Side-chain changes in a minibinder against an FCD domain protein

The target was an FCD domain protein from Mycobacterium.

Target sequence: MLPLTRQDIHDIFWLQATIATELAATATDLITDAEIDELEHLNEELAAAVGSGDTEAIASAEFAFHRVFNQASGRIKLAFFLLHAARYMPALVYAADPDWGAAAVANHRQLISALRSRDKAAVLEHTTWQFTDGAERLIQKLERTGIWR

Starting binder sequence: SSEDEKFAKEFIEFFRSRDPEVLYDLIYLIKLYEKEAEETDDPEEKERYNKIAEAIKKVIKILFPGLTKEEFKELMKEVD

The two are predicted to dock like this:
Amino acid sequence: MLPLTRQDIHDIFWLQATIATELAATATDLITDAEIDELEHLNEELAAAVGSGDTEAIASAEFAFHRVFNQASGRIKLAFFLLHAARYMPALVYAADPDWGAAAVANHRQLISALRSRDKAAVLEHTTWQFTDGAERLIQKLERTGIWR
Amino acid sequence: SSEDEKFAKEFIEFFRSRDPEVLYDLIYLIKLYEKEAEETDDPEEKERYNKIAEAIKKVIKILFPGLTKEEFKELMKEVD
């Protein structure tokens, strides 16, 4: 079995970002104001979970947020793929770096603002950022474990 | 530290899936995006769909490192 490399992790998160931006582009056109209100509510739940340090609540709120957003694209199988099969792993990123939680909450606020204005370029920017930021935090944690020495 | 060691072990176990349903879903999605790429007249959509299909192929190599090229080709023929 070949060892996991830094490049493998970059490729997984790049795939996540690529799929997520495909869903986000379509969702920007189709998402309803009611669904955007639900995203805002879910981000408030995430913020509360981050404040309490409850890893399971953090993962649950983060998955729920992305489920609502990705499903607004109408691409249900791809949305499921992103969250489950492509190894989207918010609990692991939070465990690697707890500061990720507040960063995710802040980025979601910018994403929500972009969705309300239907600013697709900003939606894609904030969608991509989340995965590239998560990858960097995970790689830094794995460096500290010595896995690549 | 033992916490770092535990994190690394849990990460590797999470990352190396052996669930065959995941593999079939990944193959299905490759075929879906390759078909979408063939059917669109928009060159930007075509490039994006092909990029996604190729990305999924890379993820299969990461998640299922024991899958041979022959086995992959057979799955591509069988999954509808």
């Amino acid at each position: 079995m070949l060892p996991l490399t830094r490049q493998d992790i970059h490729d997984i998160f790049w795939l996540q970002a690529t799929i997520a931006t495909e869903l986000a582009a379509t969702a920007t056109d189709l998402i309803t104001d009611a669904e955007i209100d639900e995203l805002e509510h879910l981000n408030e739940e995430l913020a509360a979970a981050v404040g309490s340090g409850d890893t399971e609540a953090i993962a649950s709120a983060e998955f729920a947020f992305h489920r609502v957003f990705n499903q607004a694209s109408g691409r249900i199988k791809l949305a499921f793929f992103l969250l489950h099969a492509a190894r989207y792993m918010p609990a692991l990123v939070y465990a690697a770096d707890p500061d990720w939680g507040a960063a995710a909450v802040a980025n979601h606020r910018q994403l929500i603002s972009a969705l309300r204005s239907r600013d697709k370029a900003a939606v894609l920017e904030h969608t991509t950022w989340q995965f590239t930021d998560g990858a960097e935090r995970l790689i830094q944690k794995l460096e500290r474990t010595g896995i690549w020495r | 530290s033992s916490e770092d060691e535990k994190f690394a072990k849990e990460f590797i176990e999470f990352f190396r899936s052996r669930d065959p349903e995941v593999l079939y879903d990944l193959i299905y999605l490759i075929k879906l995006y390759e078909k979408e790429a063939e059917e669109t007249d928009d060159p930007e959509e075509k490039e994006r769909y092909n990029k996604i299909a190729e990305a999924i192929k890379k993820v299969i190599k990461i998640l299922f490192p024991g899958l041979t090229k022959e086995e992959f080709k057979e799955l591509m023929k069988e999954v509808d």

All structures and outcomes here were computed, and none was measured.

Round 1 tried F14K and R48Y. Binder Phe14 had rested against target Arg87 and Leu92, and binder Arg48 had formed a salt bridge with target Glu22. With these changes, the predicted interaction was essentially undisturbed, and the starting design stayed. Both new side chains only grazed the target, but binder Tyr33 gained a hydrogen bond to target Glu22, perhaps offsetting the lost bridge.

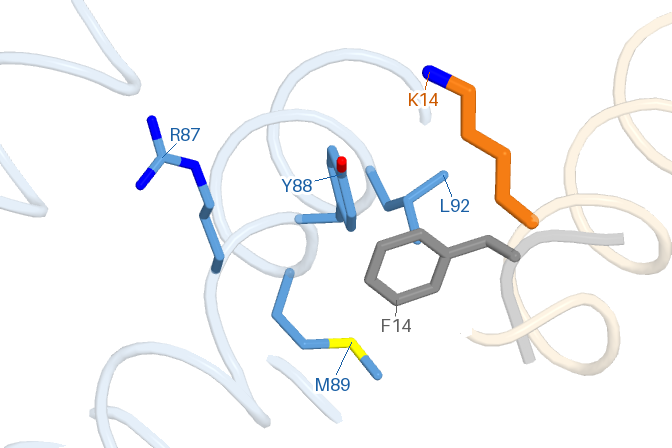
F14K near target Arg87 and Leu92, with the old side chain gray, the new one orange and target residues blue. These views use one predicted model apiece and draw its polar contacts as dashes; a bond that most other predictions lack is treated as absent in the text.

Round 2 tried Y33A in helix 2 and I56Y in helix 3, where the old residues had touched target Leu78 and Leu15, respectively. As for this pair, the binder ended up with about the same predicted binding, and neither was kept. Tyr56 hydrogen-bonded to the backbone of target Phe81 and Ala85, and Ala33 met Phe81. Packing lost at binder Ile52 and Val59 may have cancelled those gains.

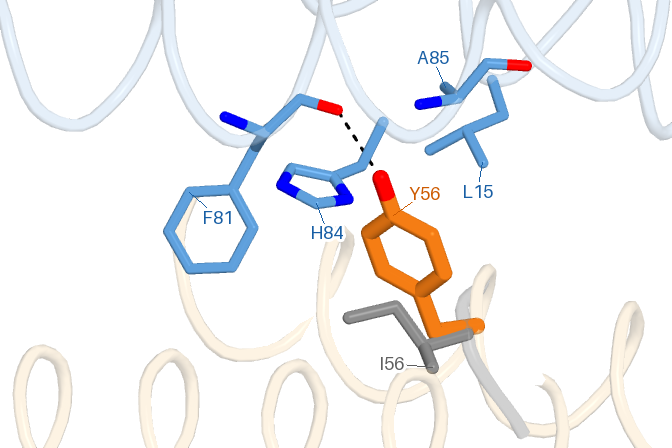
I56Y near target Leu15, Phe81 and Ala85, with the old binder overlaid on the new pose.

Round 3 tried F11M and F14Q in helix 1. Phe11 had touched target Leu4, Leu138 and Leu142, and Phe14 target Arg87 and Leu92. Given these changes, the binder was expected to bind better, and both were kept. Met11 lay against target Pro90, Val93 and Leu138, while Gln14 brushed target Arg87. Flexible methionine may have fitted this nonpolar patch better, though neither change was tested alone.

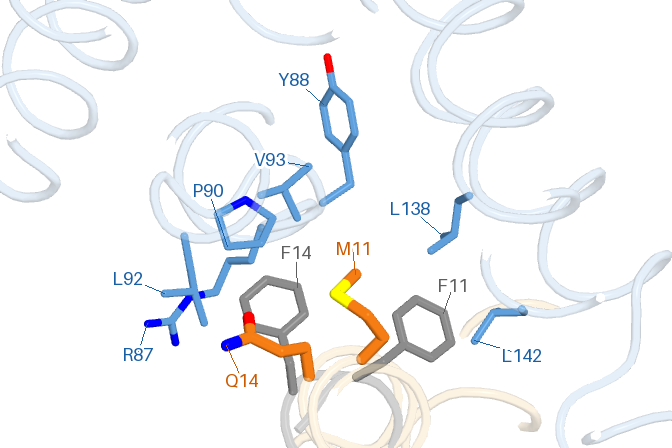
F11M and F14Q near target Arg87, Pro90, Val93 and Leu138.

Round 4 tried R16V and I52D. Binder Arg16 had hydrogen-bonded to the backbone of target Leu2, and binder Ile52 had leaned on target Thr18. With both on the binder, predicted binding was far down against the best design so far, and they were dropped. The complex could not be placed reliably. Losing the hydrogen bond or putting a charge at a packed position could have been responsible.

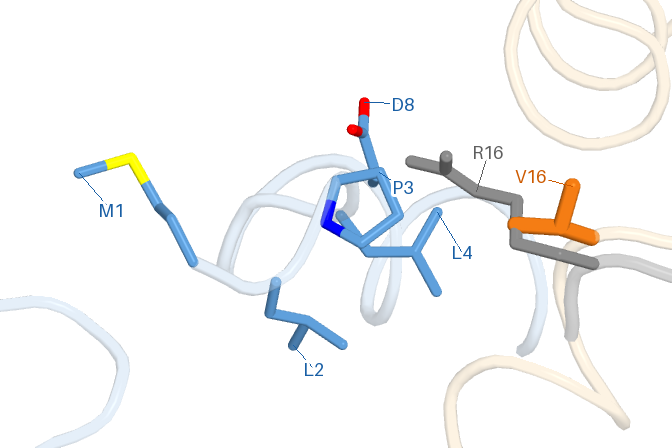
R16V near target Met1, Leu2 and Leu4.

Round 5 tried F15W and K51A. Binder Phe15 had sat among target Leu4, Ile12, Phe13 and Leu138, and binder Lys51 against target Trp14. Due to these changes, the modelled interaction was undermined, and neither was kept. Trp15 retained those neighbours and added target Ile9, while Ala51 scarcely reached Trp14. Crowding by the larger ring or loss of lysine's long chain may have mattered.

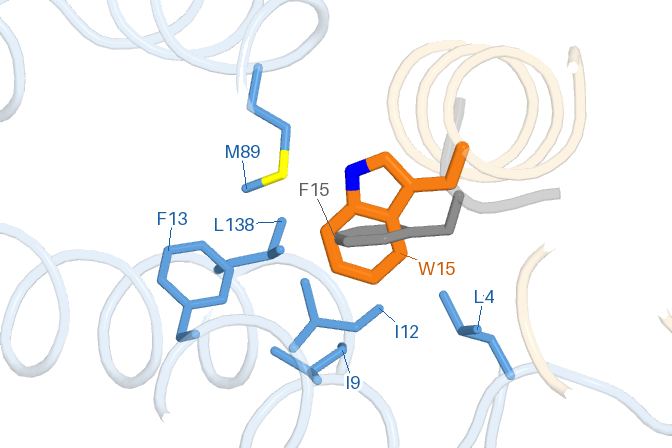
F15W among target Leu4, Ile9, Ile12, Phe13 and Leu138.

Round 6 tried D25S alone, in helix 2, where Asp25 had lain against target Phe81. The binder ended up binding better in the prediction, and the change was carried forward. Ser25 made no lasting target contact, so the benefit probably came from removing a charged group, which prefers water, from beside an aromatic ring.

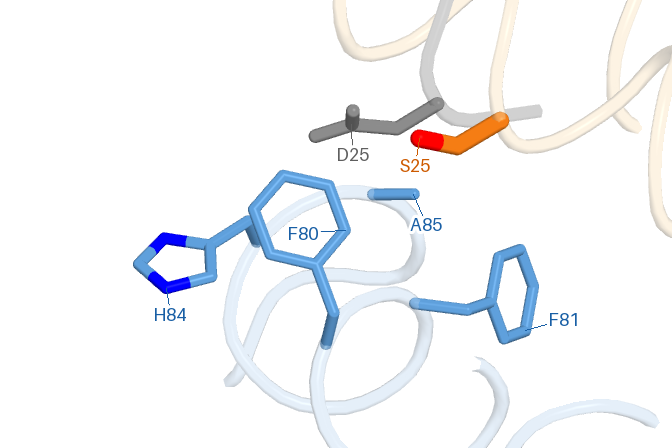
D25S near target Phe80, Phe81 and His84.

Round 7 tried Q14L and R48L. Binder Gln14 had skimmed target Arg87, Met89 and Leu92, and binder Arg48 target Thr18 and Glu22. Given the leucines, the binder was expected to bind worse, and both were dropped. Leu14 met target Tyr88, Leu48 only grazed Thr18, and binder Met11 lost target Val93. Polar side chains may better suit these positions near target charges.

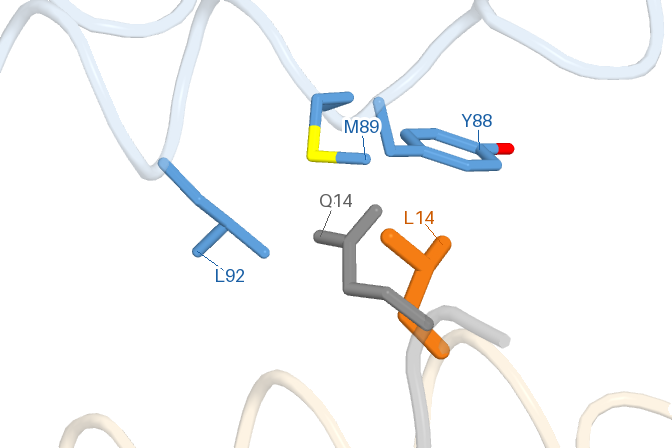
Q14L near target Tyr88, Met89 and Leu92.

Round 8 tried F15A and R16Y. Binder Phe15 had nestled among target Leu4, Ile12, Phe13, Met89 and Leu138, and binder Arg16 had held target Met1 and the Leu2 backbone. This pair sent predicted binding far below the best design so far and was discarded. Ala15 had no steady contact and Tyr16 only brushed Leu4. An emptied hydrophobic pocket was a likely cause, though the lost hydrogen bond may have contributed.

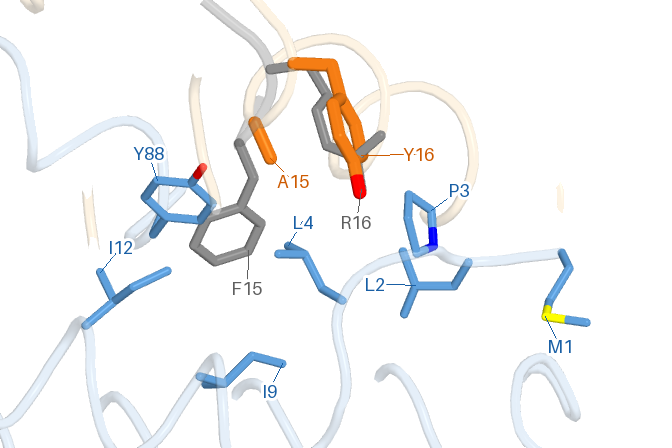
F15A and R16Y near target Met1, Leu2, Leu4 and Ile12.

Round 9 tried I62M in helix 3, where Ile62 had touched target Asp8 and Ile12. Due to I62M, the computed interaction was weakened, and isoleucine stayed. Met62 kept Asp8 but lost Ile12, suggesting that the branched side chain fitted that nonpolar neighbour better.

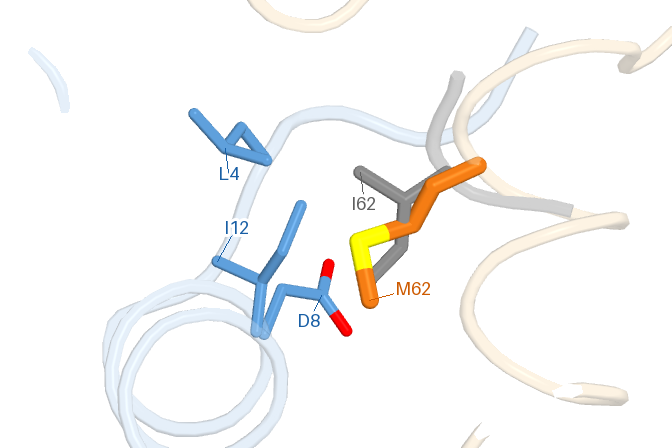
I62M near target Leu4, Asp8 and Ile12.

Round 10 tried D4E, V22L and L29I. Binder Asp4 had touched target Thr145, binder Val22 had grazed target His84 and Ala85, and binder Leu29 had met target Phe81. As for this set, the binder ended up with worse predicted binding, and none was kept. Leu22 settled against Ala85 and Ile29 added target Leu78, but Glu4 left Thr145 and binder Lys51 left target Trp14. The contacts singled out no cause.

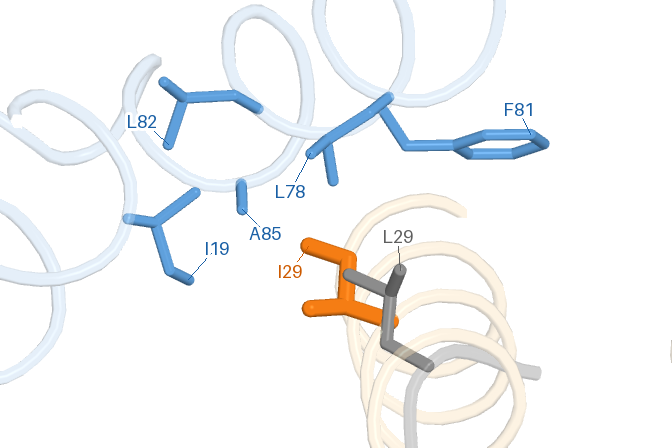
L29I near target Leu78 and Phe81.

Round 11 tried F7T and P65L. Binder Phe7 had lain along target Lys141, while Pro65, in a binder loop, had no regular partner. Given both changes, the binder was expected to bind far worse, and they were dropped. No dependable bound arrangement emerged. Removing the aromatic surface or loosening the loop might have been to blame.

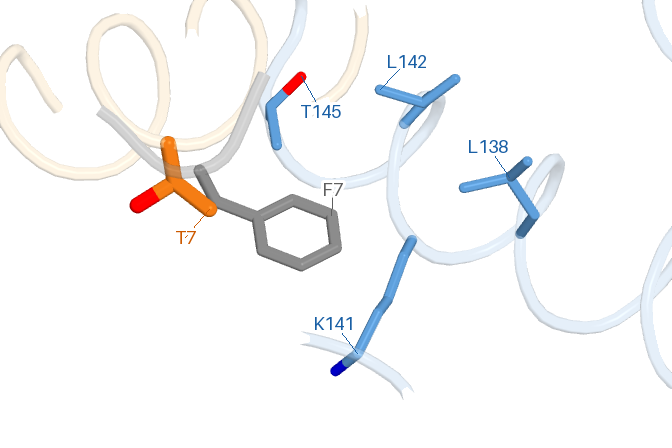
F7T near target Leu138, Lys141 and Leu142.

Round 12 tried F15L, L26F and P65H. On the binder, Phe15 had filled its hydrophobic pocket, Leu26 had touched target Ala85, and Pro65 had no steady contact. Predicted binding was down against the best design so far, which stayed. Phe26 added target Phe81 and His65 reached target Met1, but Leu15 retained only target Leu4. The underfilled pocket plausibly outweighed the additions.

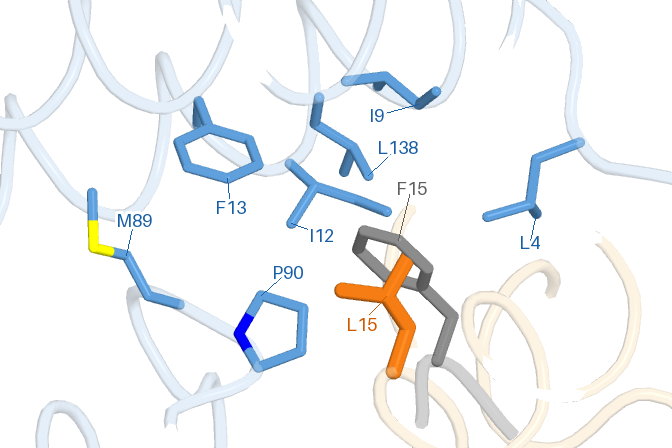
F15L near target Leu4, Ile12, Phe13 and Leu138.

Round 13 tried D4N and K51W, whose old residues had touched target Thr145 and Trp14, respectively. Due to this pair, the predicted interaction was undermined, and both were dropped. The new residues kept the same partners, while binder Tyr33 lost target Leu78. These contacts did little to explain the decline.

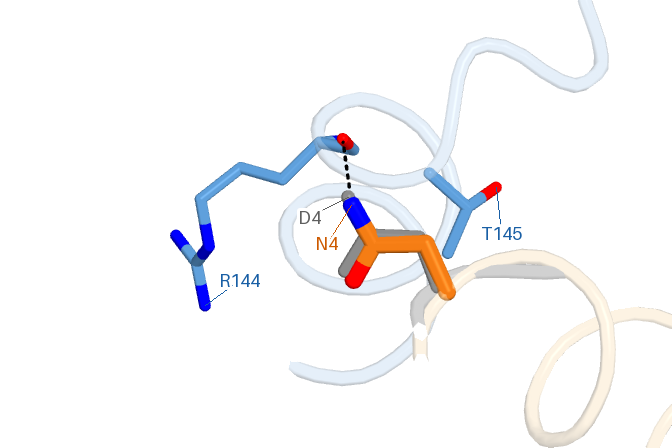
D4N near target Arg144 and Thr145.

Round 14 tried F15I, V22M and V59Y. On the binder, Phe15 had occupied its pocket, Val22 had skimmed target His84 and Ala85, and Val59 had touched target Ile12 and Leu15. The binder ended up binding worse in the model, and none was kept. Met22 met Ala85 and Tyr59 added a hydrogen bond to target Gln16, but Ile15 reached only target Leu4, again suggesting that the pocket needed the ring.

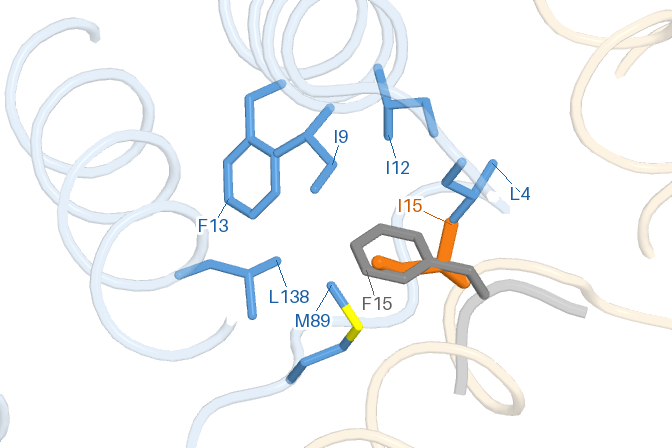
F15I near target Leu4, Ile12, Phe13 and Leu138.

Round 15 tried S25G and K58Q. Binder Ser25 had no lasting contact, and binder Lys58 had brushed target Asp11. Given these changes, the binder was expected to bind worse, and both were discarded. Gly25 grazed target Phe81 and Gln58 lost touch with the target. Glycine may have loosened helix 2, or an attraction to Asp11 may have been lost.

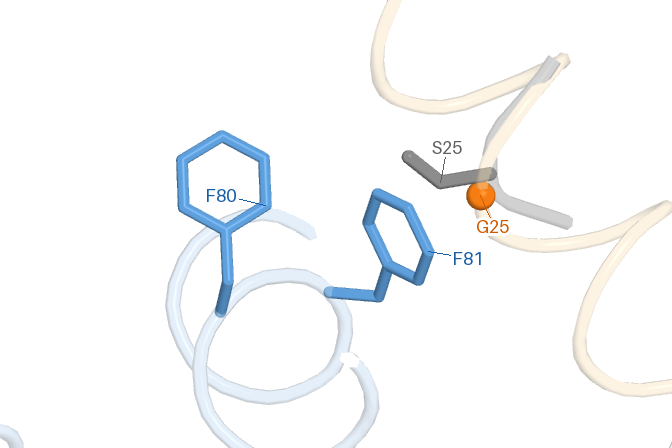
S25G near target Phe80 and Phe81.

Round 16 tried S25W alone, replacing the same unengaged serine. With tryptophan on the binder, predicted binding was down against the best design so far, and serine stayed. Trp25 did reach target Lys77, so lost contacts offered no explanation. The large ring may have fitted awkwardly there.

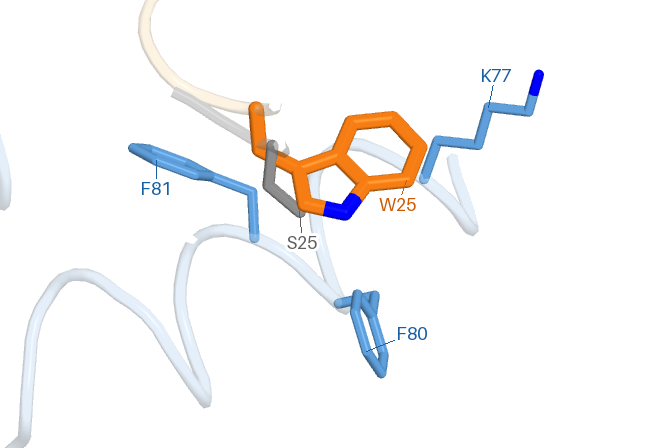
S25W near target Lys77, Phe80 and Phe81.

Round 17 tried E5S, Y33F and I56A. On the binder, Glu5 had no steady partner, Tyr33 had touched target Leu78, and Ile56 target Leu15. Due to these changes, the predicted interaction was greatly reinforced, and all were kept. Phe33 met target Ile19, Ala56 only brushed Leu15, and Ser5 stayed free. Binder Glu21, Val22 and Leu29 gained target Phe80, His84 and Leu15, respectively. Trimming bulk and a hydroxyl may have let helix 2 settle closer, but no single change could be credited.

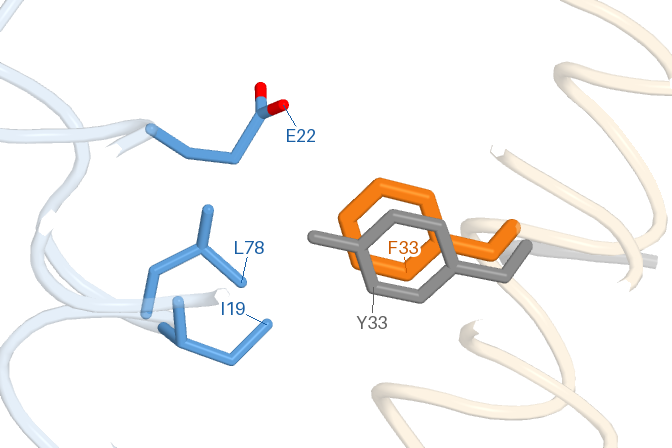
Y33F near target Ile19, Glu22 and Leu78.

Round 18 tried F7Y and M11F. Binder Phe7 had sat among target Val93, Leu138, Lys141 and Leu142, and binder Met11 against target Pro90 and Leu138. As for this pair, the binder ended up with far worse predicted binding, and both were dropped. Phe11 touched Val93 and Leu138, but Tyr7 held no steady contact. Its hydroxyl may have been unwelcome in the nonpolar patch, or Phe11 may have displaced it.

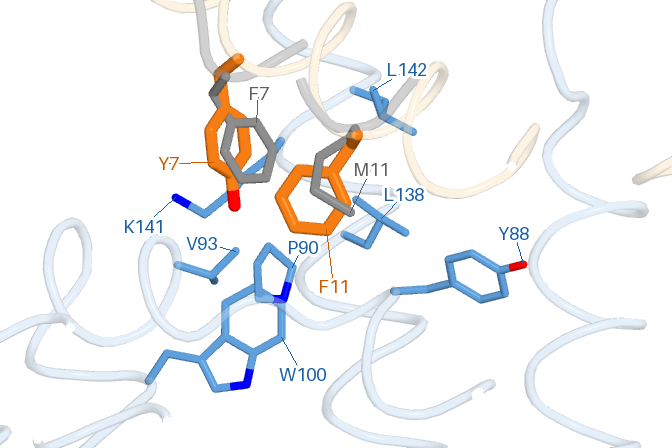
M11F and F7Y near target Pro90, Val93, Leu138 and Leu142.

Round 19 tried L63Y in helix 3, where Leu63 had touched target Ile12 and Tyr88. Given tyrosine, the binder was expected to bind worse, and leucine stayed. Tyr63 kept Ile12 and hydrogen-bonded to the backbone of target Ala85, but lost Tyr88. The new bond apparently did not repay the lost packing.

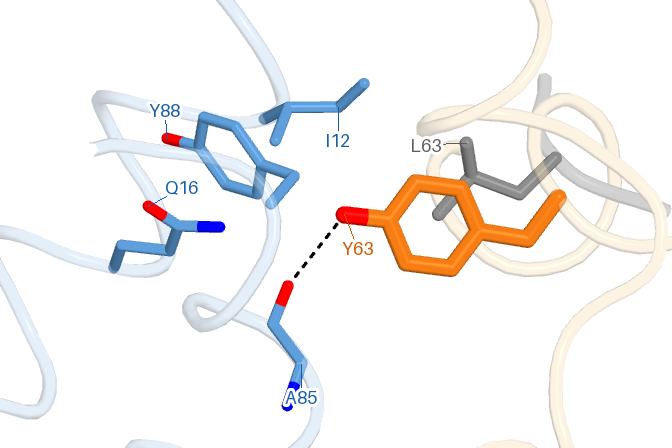
L63Y near target Ile12, Ala85 and Tyr88.

The best design overall came from round 17. It carried E5S, F11M, F14Q, D25S, Y33F and I56A, and was predicted to bind far better than the start.

Final binder sequence: SSEDSKFAKEMIEQFRSRDPEVLYSLIYLIKLFEKEAEETDDPEEKERYNKIAEAAKKVIKILFPGLTKEEFKELMKEVD

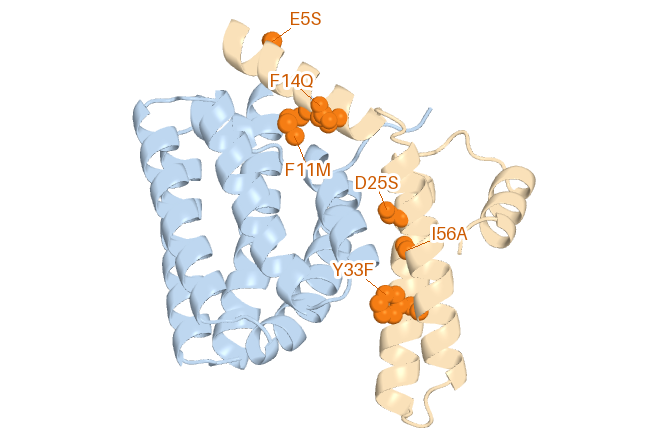
The final complex, with the target pale blue, the binder pale orange and side chains differing from the start as orange spheres.

The predictions favored a largely nonpolar interface with closely sized side chains. On binder helix 1, this meant Phe7 and Met11 around target Leu138, and Phe15 against target Leu4, Ile12 and Tyr88. Every design replacing Phe7 or Phe15 fared worse, though always alongside other changes. On helix 3, aliphatic Ile62 and Leu63 against target Ile12 each outperformed a lone substitution, while Ile52 and Val59 extended the packing. On helix 2, the predictions favored small, uncharged Ser25 beside target Phe81. Binder Leu29 and Phe33 covered target Ile19, in a design with little bulk at binder position 56. Polar residues met the target's charges, with binder Gln14, Ser17 and Asp19 at target Arg87, and binder Arg48 at target Glu22.

The predictions disfavored aspartate or tryptophan at binder position 25, and designs that resized the helix 1 phenylalanines at positions 7 and 15 or put a charge at position 52. Bulkier side chains that added a hydrogen bond brought no predicted gain in designs that also lost hydrophobic packing.